# Refining a minibinder against a B12 binding domain

The target was a B12 binding domain-containing protein from *Desulfofustis glycolicus*. Its binding site was mostly helical, with loops at the edges, and the binder was a helical protein of 81 residues. Nothing was tested at the bench: all structures and effects on binding were predicted by a model.

Target sequence: MTENVHKCSMISEDVYDRYLEALLRGDSCTCLKIIDGLLDEQVRPIVMYVDLLQRSLYRIGELWEHNRVSVATEHLATTITERTLAAIYPTLSWPENGASR

Starting binder: SAAAFFSLALQILDITLFIFEKYLSPEETKKYAERQLEYDKKARRIIKRKIKEDPDNKEYQKILDMFNKEIKEFEEIIAKN

Modelled complex:
Amino acid sequence: MTENVHKCSMISEDVYDRYLEALLRGDSCTCLKIIDGLLDEQVRPIVMYVDLLQRSLYRIGELWEHNRVSVATEHLATTITERTLAAIYPTLSWPENGASR
Amino acid sequence: SAAAFFSLALQILDITLFIFEKYLSPEETKKYAERQLEYDKKARRIIKRKIKEDPDNKEYQKILDMFNKEIKEFEEIIAKN
Repeated sequence: MTENVHKCSMISEDVYDRYLEALLRGDSCTCLKIIDGLLDEQVRPIVMYVDLLQRSLYRIGELWEHNRVSVATEHLATTITERTLAAIYPTLSWPENGASR
Repeated sequence: SAAAFFSLALQILDITLFIFEKYLSPEETKKYAERQLEYDKKARRIIKRKIKEDPDNKEYQKILDMFNKEIKEFEEIIAKN
């Protein structure tokens, strides 16, 4: 009877690992497909921003700190992240009929 | 140039602050602010280490100042909620 409620609003480790691996190899197509899949599942933007985009960027920061990423890898990762950020941003809901705040 | 990803992380952080104000309950705001704060503190430690290695890099100092500001703001959000 008890459901694993966090699965409906979280990024699985498998999704994070696949996104990070694609990000590190400069594969924007795979990154965007992952984002599109999450959007189709109606994962909330805050979950994608914090648990996927930010988490992966900070992982790259760790690799950069230890000289484990090239300048090219860092540049591509930044560019891809800008694209995935832009893909999520328009899906933010703006309450027009519910509340004026 | 190698610090560009931290600048982007700061941009995303601004988006999360917007989401907190517009879309999240106090309980959800505290949850994500705490998680985001963990990331911010890690980034601050990394930048501080890089400053020790290259103390004349003014770009790193600006990034550190921005993370200090954001960490303070997130700590206030957490305390408020």

All substitutions were made in the binder, each set on the best design so far.

## Design 1

The first substitutions were L13I, I19V and Y23M. L13 grazed target Q54, I19 lay against target I46, Y49 and L92, and Y23 hydrogen-bonded to the backbone of target S93.

Incorporating them was predicted to reduce affinity, so the starting design stayed. V19 reached only target I46, and M23 lacked the hydrogen-bonding hydroxyl. Either loss may have mattered.

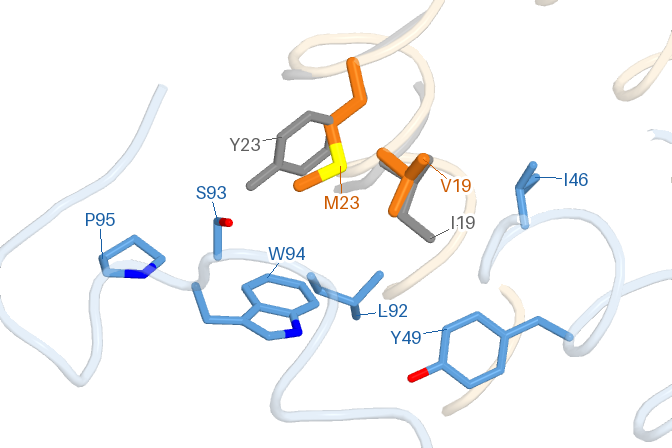
Y23M and I19V near target I46, Y49, L92 and S93, with old side chains gray, new ones orange and target residues blue. The close-ups each come from a single predicted structure, whose polar contacts are dashed; the text counts only contacts that most of the models share.

## Design 2

F20E, R35Q and R49K came next. F20 brushed target I46, while R35 and R49 formed salt bridges with target D51 and E65, respectively.

There was reason to expect stronger binding, and all three were carried forward. E20 had no stable contact, Q35 kept target V50 but lost the bridge, and K49 preserved its own. Binder R45 also paired with target E65, though the contacts did not clearly explain the gain.

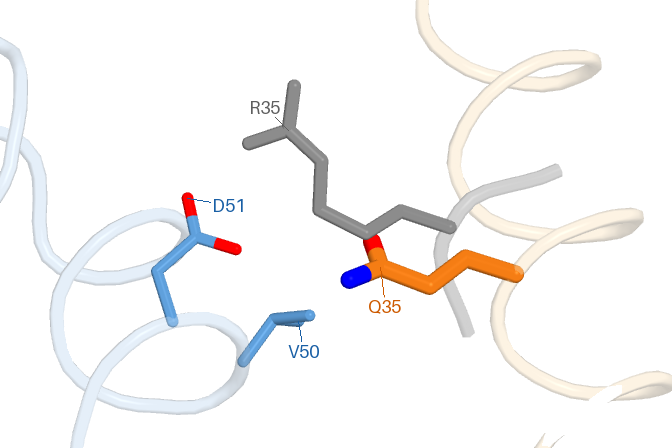
R35Q beside target V50 and D51.

## Design 3

This design combined T16I, Y32A and Q36N. T16 and Y32 both touched target I46 and V50, and Q36 hydrogen-bonded to target Q54 and Y58.

The computed verdict was much weaker binding, and the set was dropped. I16 kept its contacts, but A32 lost touch and N36 bonded only to target Q54. Removing the tyrosine ring may have left a hydrophobic patch uncovered.

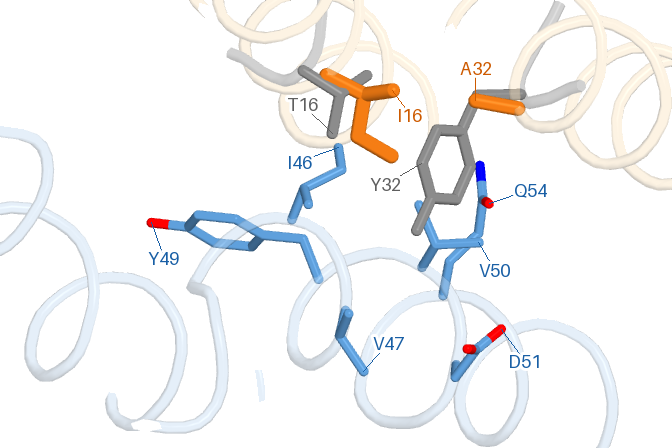
T16I and Y32A near target I46, Y49 and V50.

## Design 4

L13S, K31W and D40N changed residues with little contact. L13 skimmed target Q54, D40 skimmed target Y58, and K31 had no regular partner.

Incorporating these was predicted to boost affinity, making this the best design so far. S13 hydrogen-bonded to target Q54, N40 did so to target Y58, and W31 met target H6. Small polar side chains plausibly suited those two polar partners, although no substitution was tested alone.

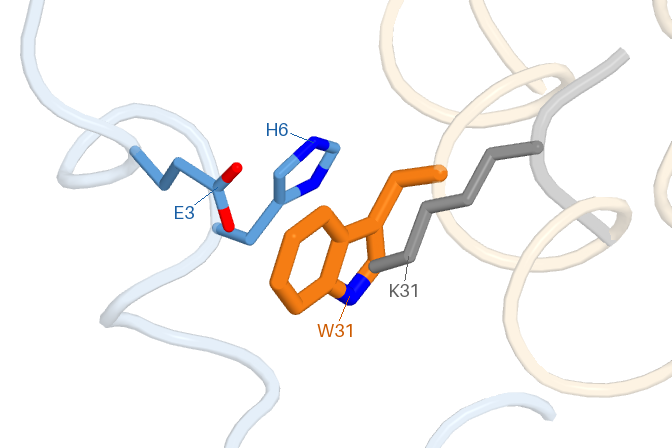
K31W near target E3 and H6.

## Design 5

Next were A3V, L24F and E28A. A3 touched target W64, L24 touched target I46, and E28 formed a salt bridge with target R44.

Binding was expected to be far weaker, so none was kept. F24 still met target I46, but V3 and A28 lost their partners. The missing charge pair was a likely contributor.

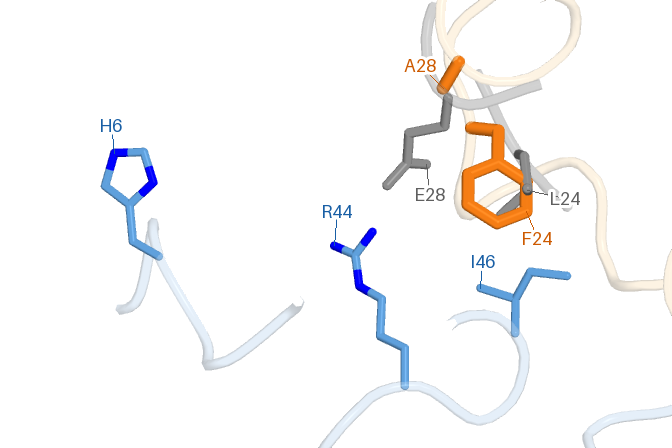
L24F and E28A near target R44 and I46.

## Design 6

Y32A returned, now with A33S and A43G. Y32 rested on target I46 and V50, A43 rested on target Y58, and A33 made no lasting contact.

The predicted binding improved, and this became the best design so far. A32 touched only target I46, S33 stayed clear, and G43 scarcely reached target Y58. Meanwhile, W31 gained contacts with target V47 and D51. The tryptophan, absent in design 3, may have covered the patch that tyrosine vacated.

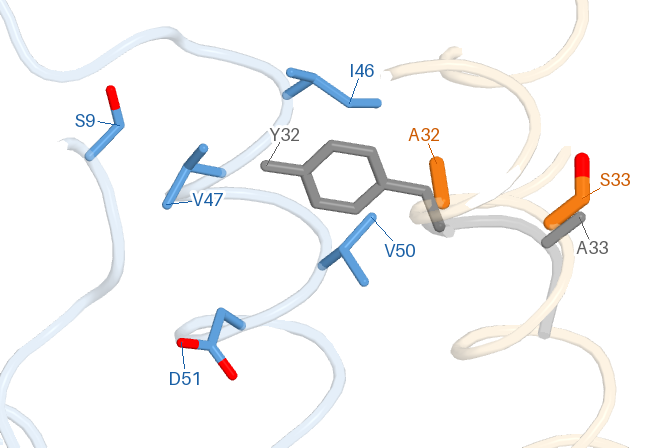
Y32A and A33S near target I46, V47, V50 and D51.

## Design 7

T16I and Q36N were retried alongside K42I. T16 contacted target I46 and Y49, Q36 contacted target V50 and Q54, and K42 paired with target E62.

Incorporating them was predicted to leave affinity about the same, and they were not adopted. I16 held the same contacts, N36 retained the hydrogen bond to target Q54, and I42 disengaged. The salt bridge to target E62 therefore seemed dispensable here.

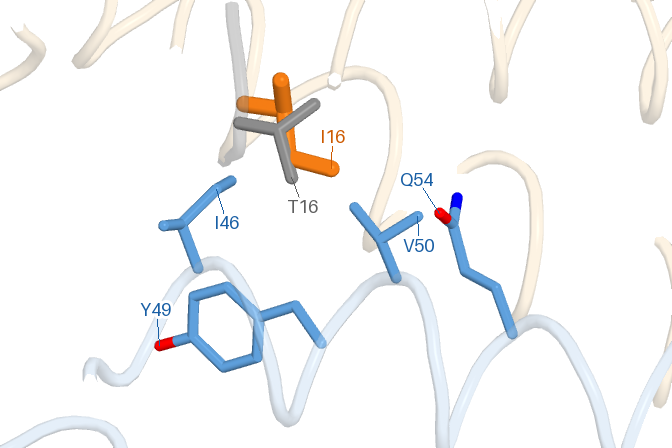
T16I near target I46, Y49, V50 and Q54.

## Design 8

The substitutions were L8I, L24M and E27A. L8 nestled among target L57, T78, T81 and E82, L24 met target I46, and E27 grazed target V5.

There was reason to expect neither stronger nor weaker binding, so design 6 stood. All three replacements kept their partners, suggesting that similar hydrophobic side chains could serve at positions 8 and 24.

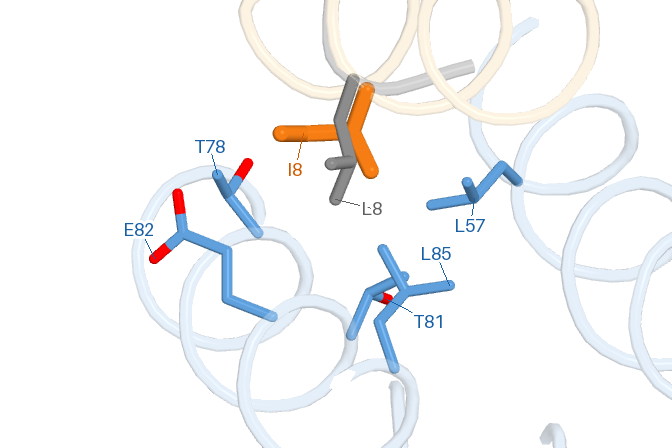
L8I among target L57, T78, T81 and E82.

## Design 9

This design carried F6Q, A32Q and Y39G. F6 lay against target Y58, G61 and W64, and A32 against target I46. Y39 spanned target V50, Q54, R55 and Y58, hydrogen-bonding to the V50 backbone.

The computed call was weaker binding, and the set was discarded. Q32 still touched target I46, but Q6 and G39 made only glancing contact. Losing two aromatic rings probably left too little surface buried.

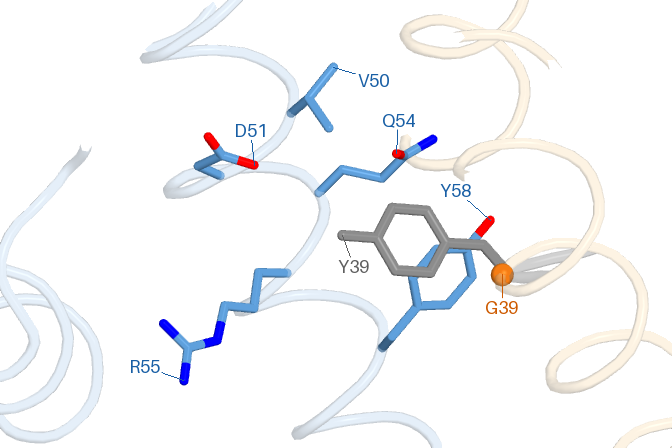
Y39G near target V50, Q54, R55 and Y58.

## Design 10

A3V was paired with I15L and R45Y. A3 touched target W64, I15 touched target Y49, L85 and Y89, and R45 bridged to target E65.

Incorporating these was not predicted to alter affinity appreciably, and design 6 remained. V3 loosened its contact, L15 lost target L85, and Y45 gave up the bridge. Binder K49 may have been enough of a counter-charge for target E65.

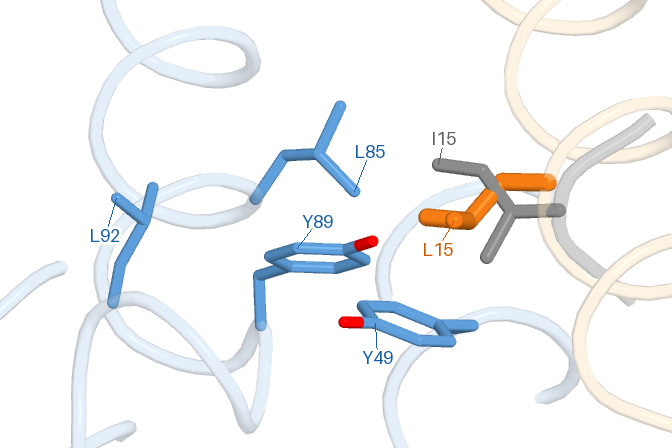
I15L near target Y49, L85 and Y89.

## Design 11

K50R, E53N and I63A followed. K50 lay against target W64 and E65 and hydrogen-bonded to the W64 backbone. E53 and I63 had no stable target contacts.

Weaker binding was expected, so they were left behind. R50 retained only its packing against target W64, suggesting that charge alone was insufficient. I63A might also have loosened the binder's own fold.

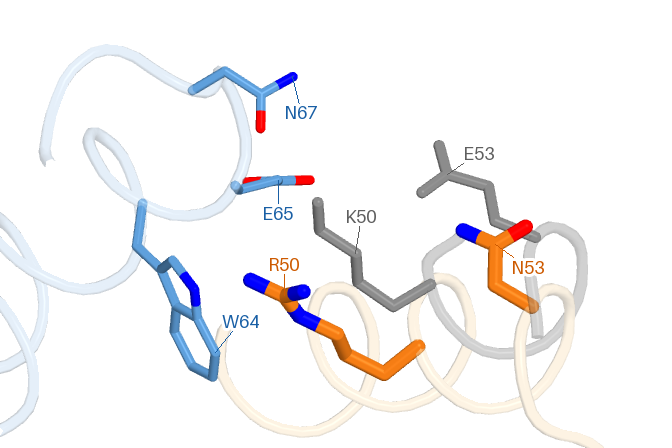
K50R and E53N near target W64, E65 and N67.

## Design 12

Here the substitutions were I12L, E28R and N40Y. I12 sat among target Y49, L53, Q54 and L85, E28 paired with target R44, and N40 hydrogen-bonded to target Y58.

The modelled binding was much weakened, and none was retained. L12 reached only target L85, Y40 lost the hydrogen bond, and R28 put a positive charge beside target R44. Poorer fit and repulsion could both have contributed.

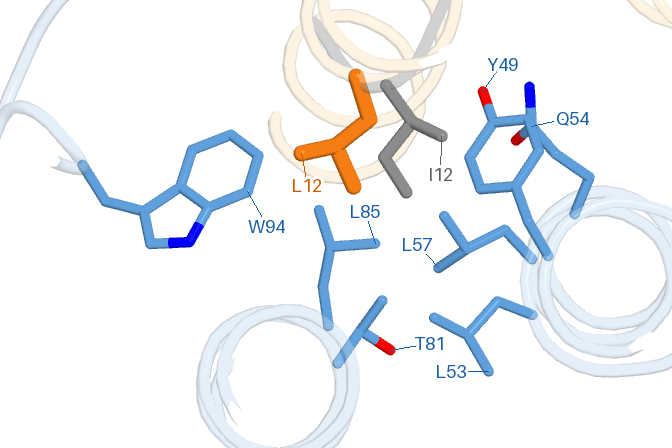
I12L among target Y49, L53, Q54 and L85.

## Design 13

This design introduced F6L, F18R and K42R. F6 contacted target Y58, G61 and W64, F18 contacted target W94, and K42 bridged to target E62.

Incorporating them was predicted to reduce affinity sharply, so design 6 stayed. R18 still met target W94, R42 moved to target Y58, and L6 lost contact. Together with design 9, this hinted that position 6 needed its ring.

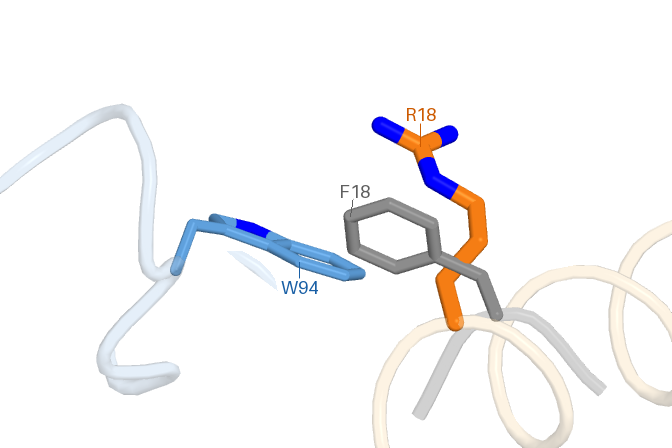
F18R beside target W94.

## Design 14

A4V, Q36W and I46E were tried together. A4 brushed target T78, and Q36 met target V50 and Q54. The binder's I46 lay against target E62, W64 and E65.

There was reason to expect far weaker binding, and the set was rejected. V4 remained peripheral and W36 added a contact with target I46, but E46 kept only target E62. An acid beside two target glutamates was probably unfavorable.

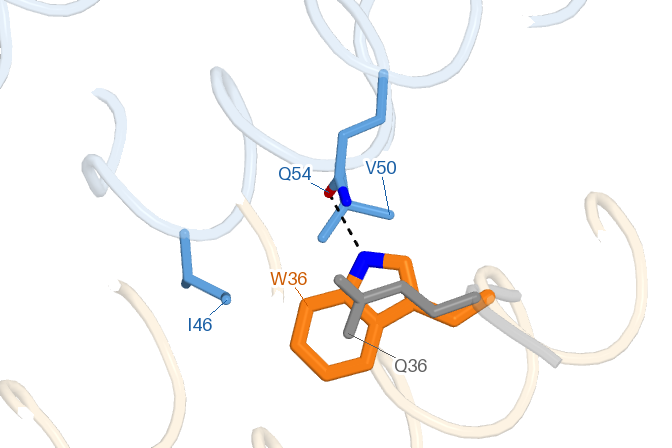
Q36W near target I46, V50 and Q54.

## Design 15

The substitutions were W31K, R45N and K50F. W31 covered target I46, V47, V50 and D51. R45 paired with target E65, and K50 engaged target W64 and E65.

The prediction was weakened binding, leaving design 6 in place. K31 and N45 had no stable partners, and F50 touched only target W64. With Y32 already gone, removing the tryptophan probably exposed the hydrophobic patch, as suspected in design 3.

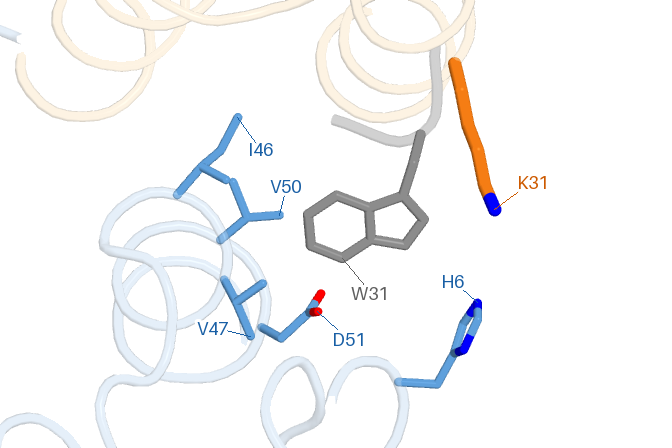
W31K near target I46, V47, V50 and D51.

## Design 16

This design combined A4F, S13I and N40H. A4 grazed target T78, while S13 and N40 hydrogen-bonded to target Q54 and Y58, respectively.

Incorporating them was predicted to reduce affinity, and they were not kept. F4 added little and H40 preserved its bond. I13 could not hydrogen-bond through its side chain, and binder Q36 lost packing against target V50 and Q54, which may together explain the decline.

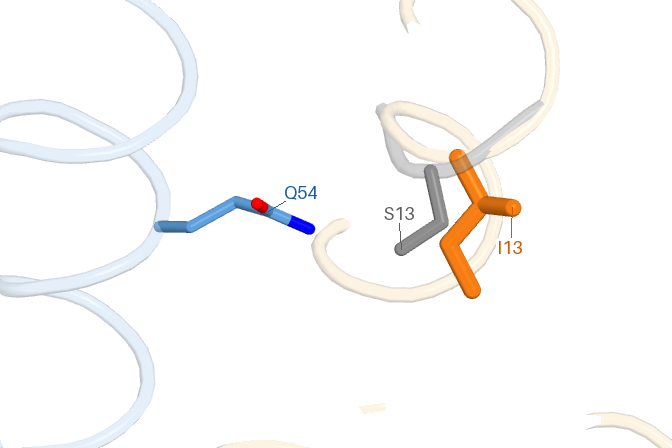
S13I beside target Q54.

## What this target wants from a binder

Design 6 was the best overall, with a confidently modelled interface and far better predicted binding than the start. It carried L13S, F20E, K31W, Y32A, A33S, R35Q, D40N, A43G and R49K.

Final binder: SAAAFFSLALQISDITLFIEEKYLSPEETKWASEQQLEYNKKGRRIIKKKIKEDPDNKEYQKILDMFNKEIKEFEEIIAKN

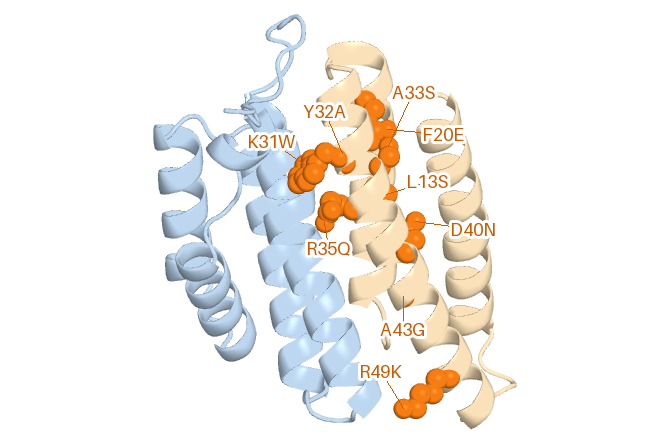
The final complex, with the target pale blue, the binder pale orange and side chains that differ from the start as orange spheres.

Because substitutions came in groups, preferences at single positions remain inferences. Along the binder's first helix, the predictions favored hydrophobic packing: F6 against target Y58 and W64, leucine or isoleucine at position 8, and I12 and I19 beside target Y49. On the second, they favored W31 over target I46, V47 and V50, Y39 across target Q54 and Y58, and the binder's I46 against target W64.

The favored polar contacts were S13 to target Q54, N40 to target Y58, E28 to target R44 and K50 to the backbone of target W64. The salt bridges from binder positions 35, 42 and 45 appeared expendable.

The predictions argued against removing the rings at binder positions 6 and 39, leaving both 31 and 32 without an aromatic side chain, and placing like charges beside target R44, E62 or E65.